Changes to an antibody Fv directed at a bacterial microcompartment protein

The starting design was an antibody Fv modelled against a member of the bacterial microcompartment protein family.

Starting design: VH: EVQLVQSGAEVKKPGSSVKVSCKASGGDFNIDLFSWVRQAPGQGLEWMGGIIQLLEFMNYAQKFQGRVTITADESTSTAYMELSSLRSEDTAVYYCARFSTKDFGGDIWGQGTLVTVSS VL: NFMLTQPHSVSESPGKTVTISCTRSSGDIDDDYIYWYQQRPGSAPTTVIYRDDELASGVPDRFSGSIDSSSNSASLTISGLKTEDEADYYCQSELEDELYLVFGGGTKLTVL

Target: MATQAIGILETKGLIALVQGTDAMLKSANVEVAGPMTGVGSALVSVTIRGDVAAVKAAIETGADSASQHGEVVSAHVIARPHEDTETIIPHSQAAAKPAAKRSAK

This is the structural model for those sequences.
């Protein structure tokens, strides 16, 4: 069976996330893949799914729209999630540090 | 112009439930943030919970966790708040309030719904 | 979790200036936006200040909001007081990443 691609948009605050998500759903044939999640440190994220071309187009549009309403922390596409979970990431892509909470401003 | 119109006053017996509706006209229902706030006679404002329909996300004040359910129906542009196991202390005016993610001019409030709980 | 504390009542004469305080009990007042609402008897609340210091549409510019990090508080200031300003005033903190609101206890403003 074909596996759908996943897009993940992460923002500081709900307003940017709502605006980015609305833009994603209106601009491409994608759907929300579950409720919004909080990831701590004032960060919130949404996951979308669809075919890889739709997810890539949606994430680009959604990140652009969200950035007009607040800070976009990350935006990425996982084209084949099953195969990506076992891949060892090259040493040049070390994990990013967690974002600071709003209080660090 | 956004307007919020709430369902009419209700009289309820202790132990029953009430479901208050809040119909929005104007605005963008899916991306708007809807909150429910109550005010007992002579008392202050008390937040109960809220919903963002687009994100399928609801949250509730700890005091009401387990008794309140907040839902929304996009097809009718209507938010709902249901409070169960009613008691006399739940007698209050129940407000819905909407916060626009496109328009930062402040919240718009419904007219309020009086719920009276008496034996 | 935290509380927002307001004076129970304040009073002042027409034409004067009044300030209503809103003190956060724990955490930093700068962490979350503060809103201010006006409520007249028998009416729904209306927003006067949003996001700390932004004036809501249709609200006279003699209303203003401010944040004082050193006292961990927010303030609503009304200059040139008018009798029509007599109302209850509530501050409210928005925890944006949780869809969670905290209201202050409210302040009754009397214009003598």
């Amino acid at each position: 069976m074909a596996t759908q691609a996943i897009g993940i948009l992460e923002t500081k605050g709900l307003i940017a996330l709502v605006q980015g998500t609305d833009a994603m759903l209106k601009s491409a044939n994608v759907e929300v893949a579950g409720p919004m999640t909080g990831v701590g440190s004032a960060l919130v994220s949404v996951t979308i799914r669809g075919d890889v071309a739709a997810v890539k187009a949606a994430i680009e549009t959604g990140a652009d729209s969200a950035s007009q309403h607040g800070e976009v922390v990350s935006a990425h596409v996982i084209a084949r999630p099953h195969e990506d979970t076992e891949t060892i990431i090259p040493h040049s892509q070390a994990a990013a540090k967690p974002a600071a909470k709003r209080s660090a401003k | 112009e956004v307007q919020l119109v709430q369902s009419g006053a209700e009289v309820k017996k202790p132990g029953s439930s009430v479901k208050v509706s809040c119909k929005a006209s104007g605005g963008d229902f899916n991306i708007d943030l809807f909150s429910w706030v109550r005010q007992a006679p002579g008392q202050g404002l008390e937040w109960m919970g809220g919903i963002i329909q687009l994100l399928e996300f609801m949250n509730y004040a700890q005091k009401f966790q387990g008794r309140v359910t907040i839902t929304a129906d996009e097809s009718t542009s209507t938010a709902y708040m249901e409070l169960s196991s009613l008691r006399s202390e739940d007698t209050a005016v129940y407000y819905c309030a909407r916060f626009s993610t496109k328009d930062f001019g402040g919240d718009i409030w419904g007219q309020g719904t009086l719920v009276t709980v008496s034996s | 979790n935290f509380m927002l504390t307001q004076p129970h009542s304040v009073s002042e004469s027409p034409g004067k200036t009044v300030t209503i305080s809103c003190t956060r009990s724990s955490g930093d007042i700068d962490d979350d936006y503060i809103y201010w609402y006006q409520q007249r008897p028998g009416s729904a609340p209306t927003t006067v200040i949003y996001r700390d210091d932004e004036l809501a549409s249709g609200v006279p510019d003699r209303f203003s909001g401010s944040i004082d990090s050193s006292s961990n508080s927010a303030s609503l200031t009304i200059s040139g007081l008018k009798t029509e300003d007599e109302a209850d005033y509530y501050c409210q903190s928005e925890l944006e990443d949780e869809l969670y609101l905290v209201f202050g206890g409210g302040t009754k403003l009397t214009v003598l």

None of these antibodies was made or assayed, and all structures and binding effects are computed predictions. Residues are numbered sequentially along each chain, not by an antibody scheme.

The heavy chain supplied most of the starting interface. In CDR-H2, heavy-chain Ile52, Leu54, Leu55 and Phe57 covered a largely nonpolar patch that included target Leu14, Leu17, Val18, Thr21 and Met36. Heavy-chain Thr101 and Phe104 in CDR-H3 met target Ile15, and heavy-chain Asp28 formed a salt bridge with target Lys26. The light chain did less, reaching target Ala42 and Arg102. Each mutant was built on the best design so far and compared with it.

Mutant 1. With light-chain Y33F, predicted affinity was preserved. Tyr33 in CDR-L1 had made no lasting contact, whereas phenylalanine, lacking the hydroxyl, lay against target Lys101, Arg102 and Lys105. Light-chain Asp53 gained a salt bridge to target Lys105, while light-chain Asp31 lost its backbone hydrogen bond to target Arg102. Gains and losses may have cancelled, and the change was not kept.

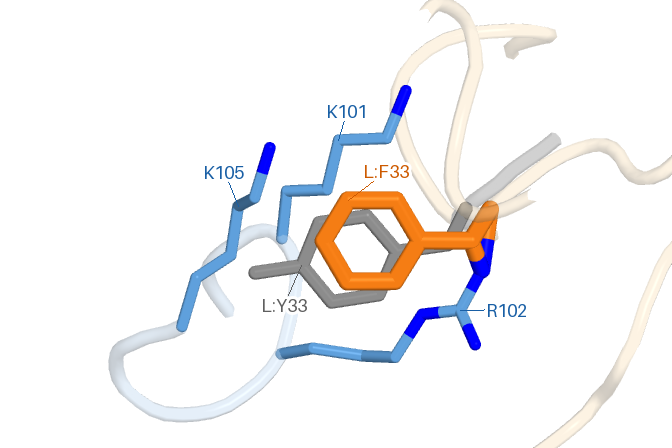
Light-chain Y33F, with the old side chain in gray, the new one in orange, and target Lys101, Arg102 and Lys105 in blue. Throughout, dashed lines are the polar contacts of just the one model drawn; the discussion ignores those that don't recur across predictions.

Mutant 2. Light-chain D32N left the modelled hold on the target as it was. This CDR-L1 residue only grazed target Arg102 as either acid or amide, which may be why its charge mattered little. Neighbouring light-chain Asp31 again lost its hydrogen bond, and the starting design stayed.

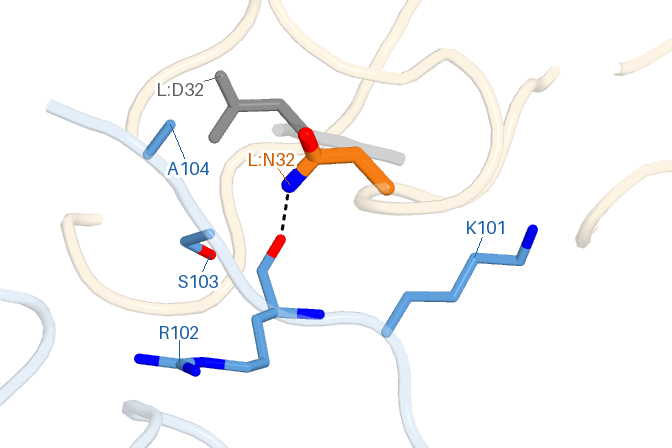
Light-chain D32N beside target Lys101, Arg102, Ser103 and Ala104.

Mutant 3. The binder with light-chain D31A was expected to bind about as avidly as the starting design. The pose shifted, and alanine made no stable contact where the aspartate's backbone had bonded to target Arg102. That bond appeared dispensable, but the change was not adopted.

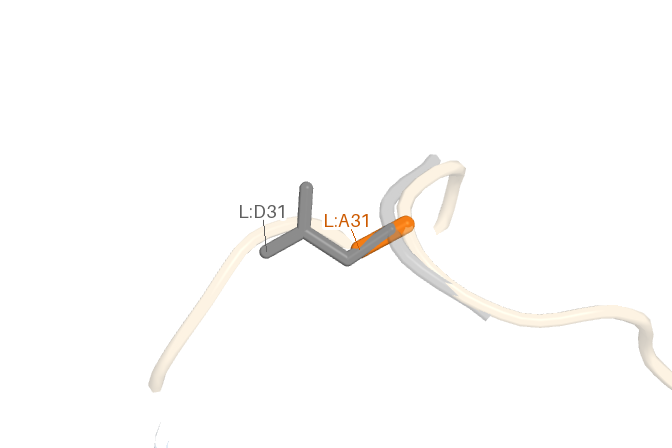
Light-chain D31A, with the old binder laid onto the new pose and no target residue near enough to draw.

Mutant 4. Heavy-chain K102R amounted to a neutral change in predicted binding. The CDR-H3 lysine had brushed target Gln19, while arginine sat near the like charge of target Lys26. The swap kept the positive charge without finding it a partner, and lysine was retained.

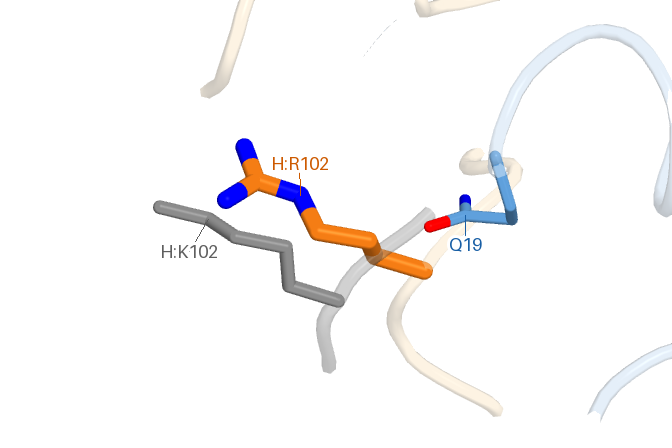
Heavy-chain K102R beside target Gln19.

Mutant 5. When heavy-chain E56L was made, computed affinity climbed. Both residues rested on target Pro35 from CDR-H2, so the gain came with no new partner. Leucine plausibly suited the nonpolar proline ring better than a carboxylate, which is costly to shield from water. This mutant became the best design so far.

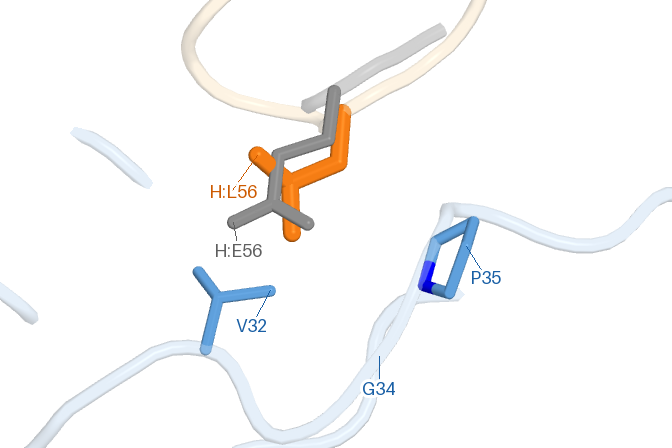
Heavy-chain E56L beside target Val32, Gly34 and Pro35.

Mutant 6. Heavy-chain L55I with light-chain D32N, E94D and E96D left the predicted hold looser than in the best design so far. The pose moved, and heavy-chain Ile55 lost target Leu17. In the E56L design, light-chain Asp32 and Glu96 had formed salt bridges with target Arg102, and these disappeared. The shorter light-chain Asp96 in CDR-L3 also let go of target Ile15, while light-chain position 94 had no lasting contact either way. Any of the losses could have contributed, and the set was dropped.

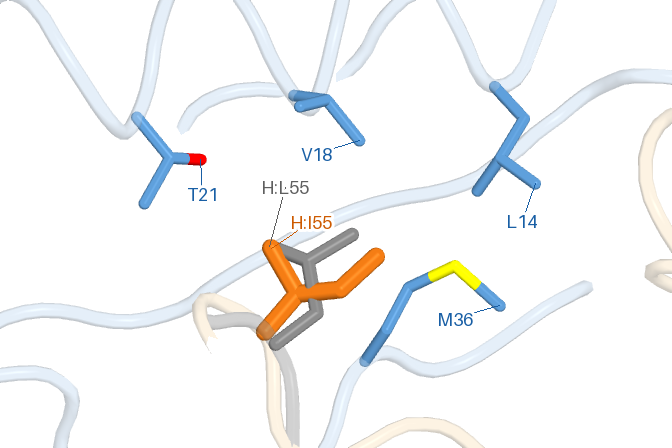
Heavy-chain L55I near target Leu14, Val18, Thr21 and Met36, with the old binder laid onto the new pose.

Mutant 7. The binder with heavy-chain L55I and light-chain D97N, L99V and L101M was expected to bind less avidly than the best design so far. In a shifted pose, heavy-chain Ile55 lost target Leu17 and Val18, and heavy-chain Thr101 lost target Ile15. Light-chain residue 97 moved its hydrogen bond from the backbone of target Gly13 to that of Ser41, while light-chain positions 99 and 101 made little or no contact. Isoleucine branches closer to the backbone than leucine and may have fitted the patch less well, though L55I was never tried alone. Nothing was kept.

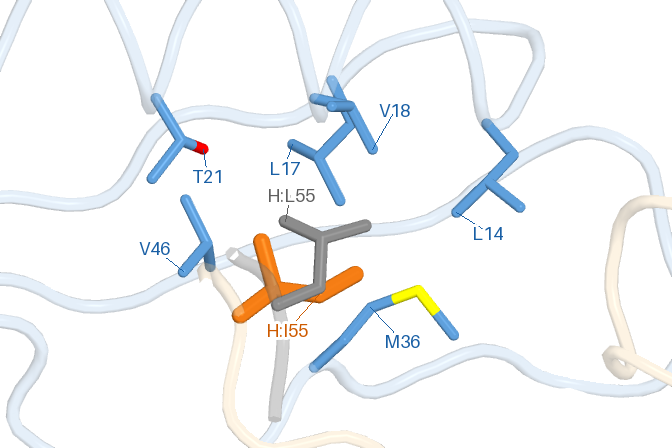
Heavy-chain L55I among target Leu17, Val18, Thr21, Met36 and Val46.

Mutant 8. Heavy-chain I52R and L56Y with light-chain D30E and D32E added up to a large predicted setback. The mutant could not be placed reliably on the target, so its contacts were unknown. Heavy-chain Ile52 had lain against target Leu14 and Val18, a nonpolar surface likely to disfavor a long, charged arginine. The bulkier tyrosine or the lengthened CDR-L1 acids could also have contributed, and all were discarded.

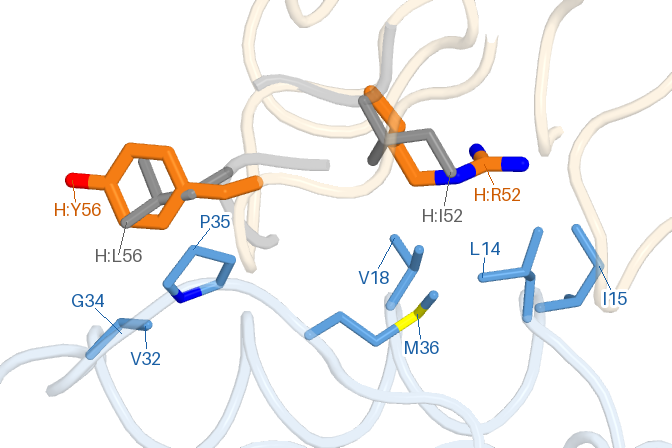
Heavy-chain I52R and L56Y laid onto the earlier design's pose, near target Leu14, Val18, Pro35 and Met36.

Mutant 9. When light-chain Y33F was made on the E56L design, modelled affinity held level. Here tyrosine had leaned on target Lys101 and Arg102, and phenylalanine met target Lys105 instead. Light-chain Asp53 again gained a salt bridge to that lysine. This looked like an even trade, and it was not carried forward.

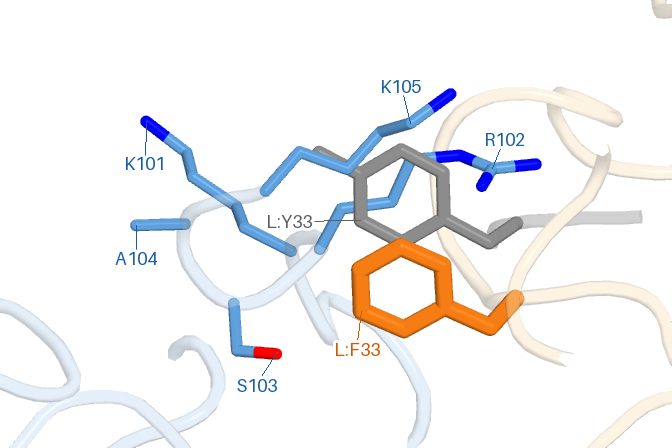
Light-chain Y33F alongside target Lys101 through Lys105.

Mutant 10. Light-chain D32Q left the computed hold essentially unchanged. Neutral glutamine gave up the salt bridge to target Arg102, and light-chain Glu96 came away from target Ile15. The salt bridge was apparently worth little, as is common where water competes for the charges. Aspartate stayed.

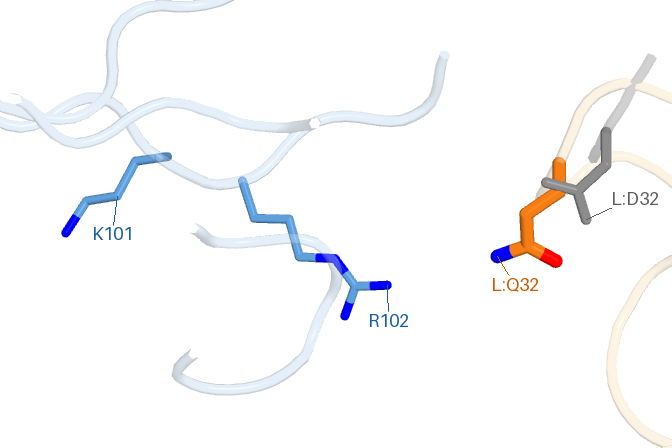
Light-chain D32Q beside target Lys101 and Arg102.

Mutant 11. The binder with heavy-chain I31T and light-chain Y33F, D97S and L101K was predicted to bind more avidly than the best design so far. Heavy-chain Thr31 in CDR-H1 kept isoleucine's contacts with target Val18 and Asp22. Light-chain Phe33 lay along target Lys101, Ser103 and Lys105. Light-chain Ser97 stayed on target Ala42 without aspartate's bond to Gly13, and light-chain position 101 still made no regular contact. The pose shifted, giving heavy-chain Lys102 a salt bridge to target Asp22, while CDR-H2 lost some packing on target Leu14, Val18 and Pro35. The new seating may have mattered, but no single change could be credited. All four were carried forward.

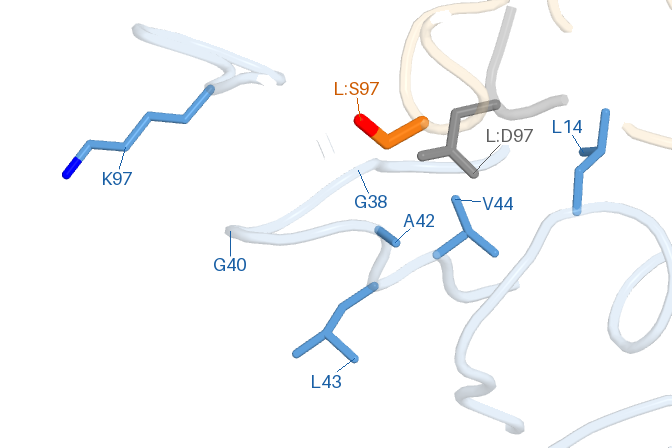
Light-chain D97S near target Leu14, Gly38, Gly40 and Ala42.

Mutant 12. Light-chain E96D came out as a setback for predicted binding. Glutamate had touched target Leu14 and hydrogen-bonded to Ser103. Aspartate instead bonded to the backbone of target Leu14 and Ile15 and also touched Gly13 and Ala100, while CDR-H2 regained packing on target Val18 and Pro35. These richer contacts did not explain the decline. Glutamate was retained.

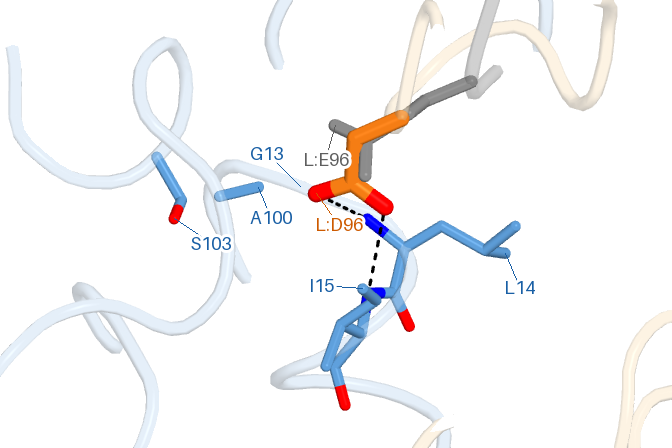
Light-chain E96D among target Gly13, Leu14, Ile15, Ala100 and Ser103.

Mutant 13. With heavy-chain L54I and F57N and light-chain I29V and D31N, computed affinity slipped. Heavy-chain residue 54 traded target Val18 for Leu25, although heavy-chain Leu55 picked up that valine. Heavy-chain Asn57 still met target Met36, but offered a small polar amide in place of an aromatic ring. The light-chain positions had hardly touched the target, so poorer nonpolar packing in CDR-H2 seemed the likelier cause. The mutant was set aside.

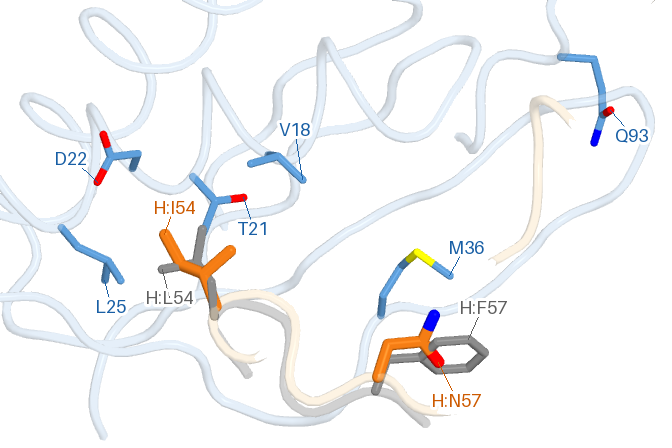
Heavy-chain L54I and F57N near target Val18, Thr21, Asp22, Leu25 and Met36.

Mutant 14. Heavy-chain L55Y left the predicted hold far looser. Leucine had nestled among target Leu17, Thr21, Met36 and Val46, with its backbone hydrogen-bonded to that of Met36. No trustworthy pose emerged for tyrosine, whose large ring and hydroxyl probably could not be accommodated there. Leucine stayed.

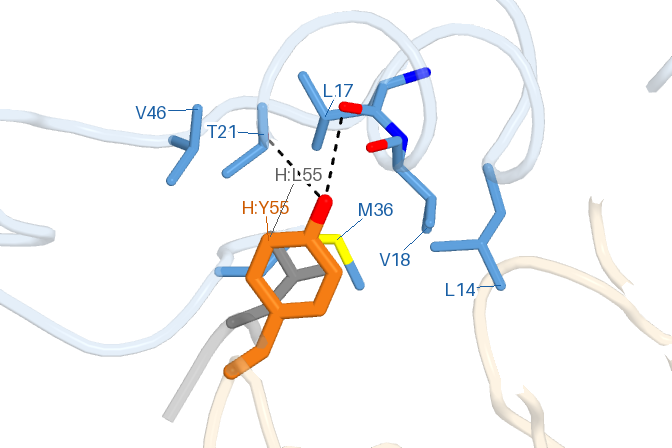
Heavy-chain L55Y with target Leu17, Thr21, Met36 and Val46.

Mutant 15. The binder with heavy-chain T101M was expected to bind more avidly than the best design so far. Threonine had rested on target Val18, whereas methionine extended from CDR-H3 across target Leu14, Ile15 and Val18 and kept the backbone hydrogen bond to Gln19. A longer, flexible, nonpolar side chain plausibly covered this helix face more fully. Elsewhere, heavy-chain Leu55 regained target Val18, heavy-chain Lys102 moved its packing from target Gln19 to Asp22, and light-chain Phe33 gained target Arg102. The change was kept.

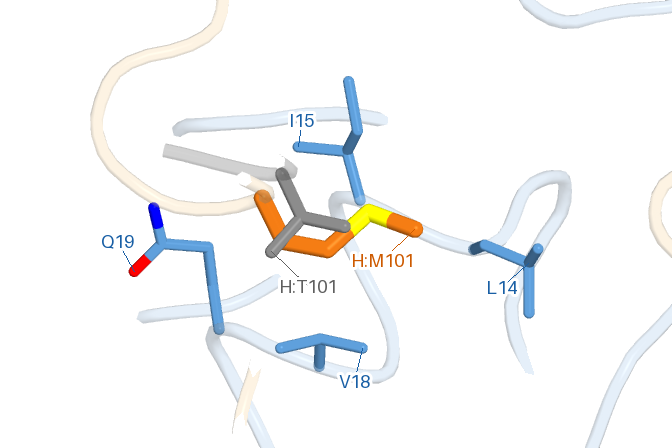
Heavy-chain T101M beside target Leu14, Ile15, Val18 and Gln19.

Mutant 16. Light-chain F33Y, a return to the original residue, was a large setback in modelled binding. Tyrosine stayed on target Arg102 and hydrogen-bonded to the backbone of Ser103, but left Lys105. The pose shifted: light-chain Glu96 gained target Ile15 but lost its bond to Leu14, light-chain Ser97 left target Gly38, and heavy-chain Lys102 lost packing against target Asp22. Since the two rings had been interchangeable in mutants 1 and 9, the hydroxyl's cost seemed to depend on the changes adopted since. Phenylalanine was retained.

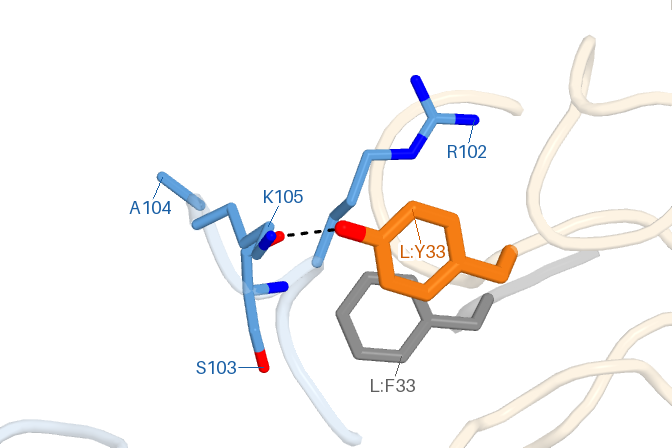
Light-chain F33Y alongside target Arg102, Ser103, Ala104 and Lys105.

Mutant 17. When light-chain L99F was made, predicted affinity fell steeply. Both side chains touched target Leu14, but nearby light-chain Ser97 lost its contact with target Gly38 and its bond to the backbone of Gly40. Heavy-chain Lys102 also lost packing against target Asp22. The larger ring may have unseated CDR-L3, and the change was dropped.

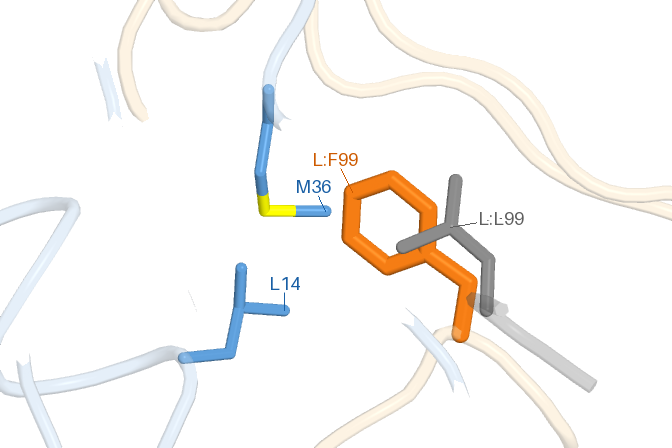
Light-chain L99F beside target Leu14 and Met36.

Mutant 18. Heavy-chain F99Y with light-chain Y50N, R51P and E94D left the computed hold about as it was. Heavy-chain residue 99 in CDR-H3 lay against target Ile15 with either ring, while light-chain Pro51 in CDR-L2 lost arginine's contact with that residue. Light-chain positions 50, in the framework, and 94 had little or no contact before or after. These positions appeared tolerant, at least in combination, but the set was not adopted.

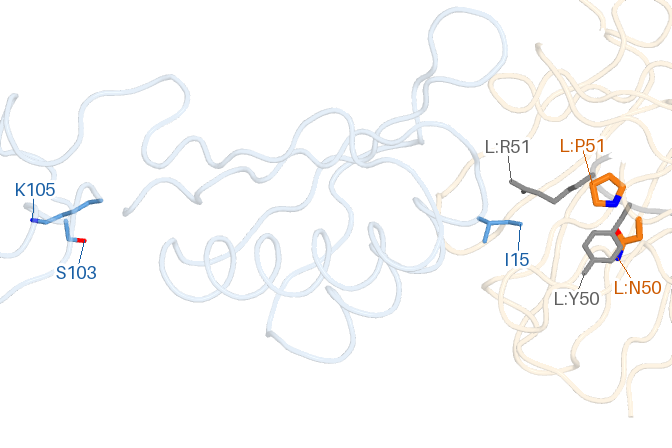
Light-chain R51P and Y50N near target Ile15, Ser103 and Lys105.

The best design overall was mutant 15, carrying heavy-chain I31T, E56L and T101M and light-chain Y33F, D97S and L101K. It was predicted to bind far better than the starting design, and its interface was modelled with confidence.

Final design: VH: EVQLVQSGAEVKKPGSSVKVSCKASGGDFNTDLFSWVRQAPGQGLEWMGGIIQLLLFMNYAQKFQGRVTITADESTSTAYMELSSLRSEDTAVYYCARFSMKDFGGDIWGQGTLVTVSS VL: NFMLTQPHSVSESPGKTVTISCTRSSGDIDDDFIYWYQQRPGSAPTTVIYRDDELASGVPDRFSGSIDSSSNSASLTISGLKTEDEADYYCQSELESELYKVFGGGTKLTVL

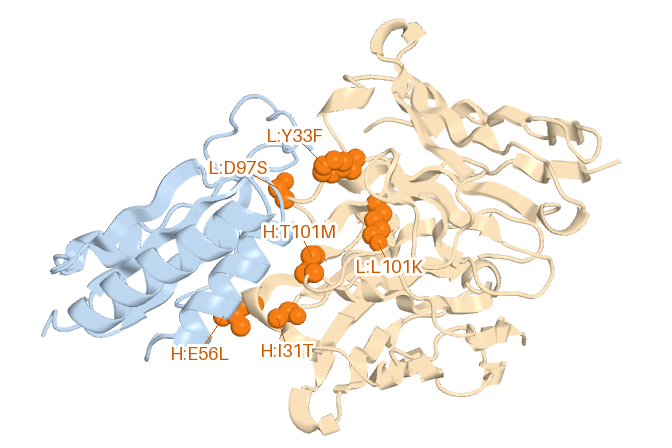
The whole final complex, with the target in pale blue, the binder in pale orange, and side chains that differ from the start as orange spheres.

The predictions favored nonpolar coverage of target Leu14, Ile15, Leu17, Val18, Thr21 and Met36. Heavy-chain Ile52, Leu54, Leu55, Phe57, Phe99, Met101 and Phe104 supplied it, with Leu55 also pairing backbone to backbone with target Met36. The changes that helped on their own, heavy-chain E56L and T101M, both put a nonpolar side chain against nonpolar target surface. At the rim, heavy-chain Asp28 and Lys102 complemented the charges of target Lys26 and Asp22.

On the light chain, the final setting favored Phe33 against target Arg102 and Lys105, and Leu99 against target Leu14. Light-chain Glu96 was preferred to aspartate, and the small light-chain Ser97 bonded to the target backbone at Gly40 and Ser41, although its own contribution was never isolated. Removing the charge at light-chain position 31 or 32 made little predicted difference. The models argued most clearly against aromatic bulk in place of heavy-chain Leu55 or light-chain Leu99, and against restoring light-chain Tyr33 in the final design. Less certainly, because these changes came in groups, they disfavored charged or polar residues at heavy-chain positions 52 and 57, and isoleucine at heavy-chain positions 54 and 55.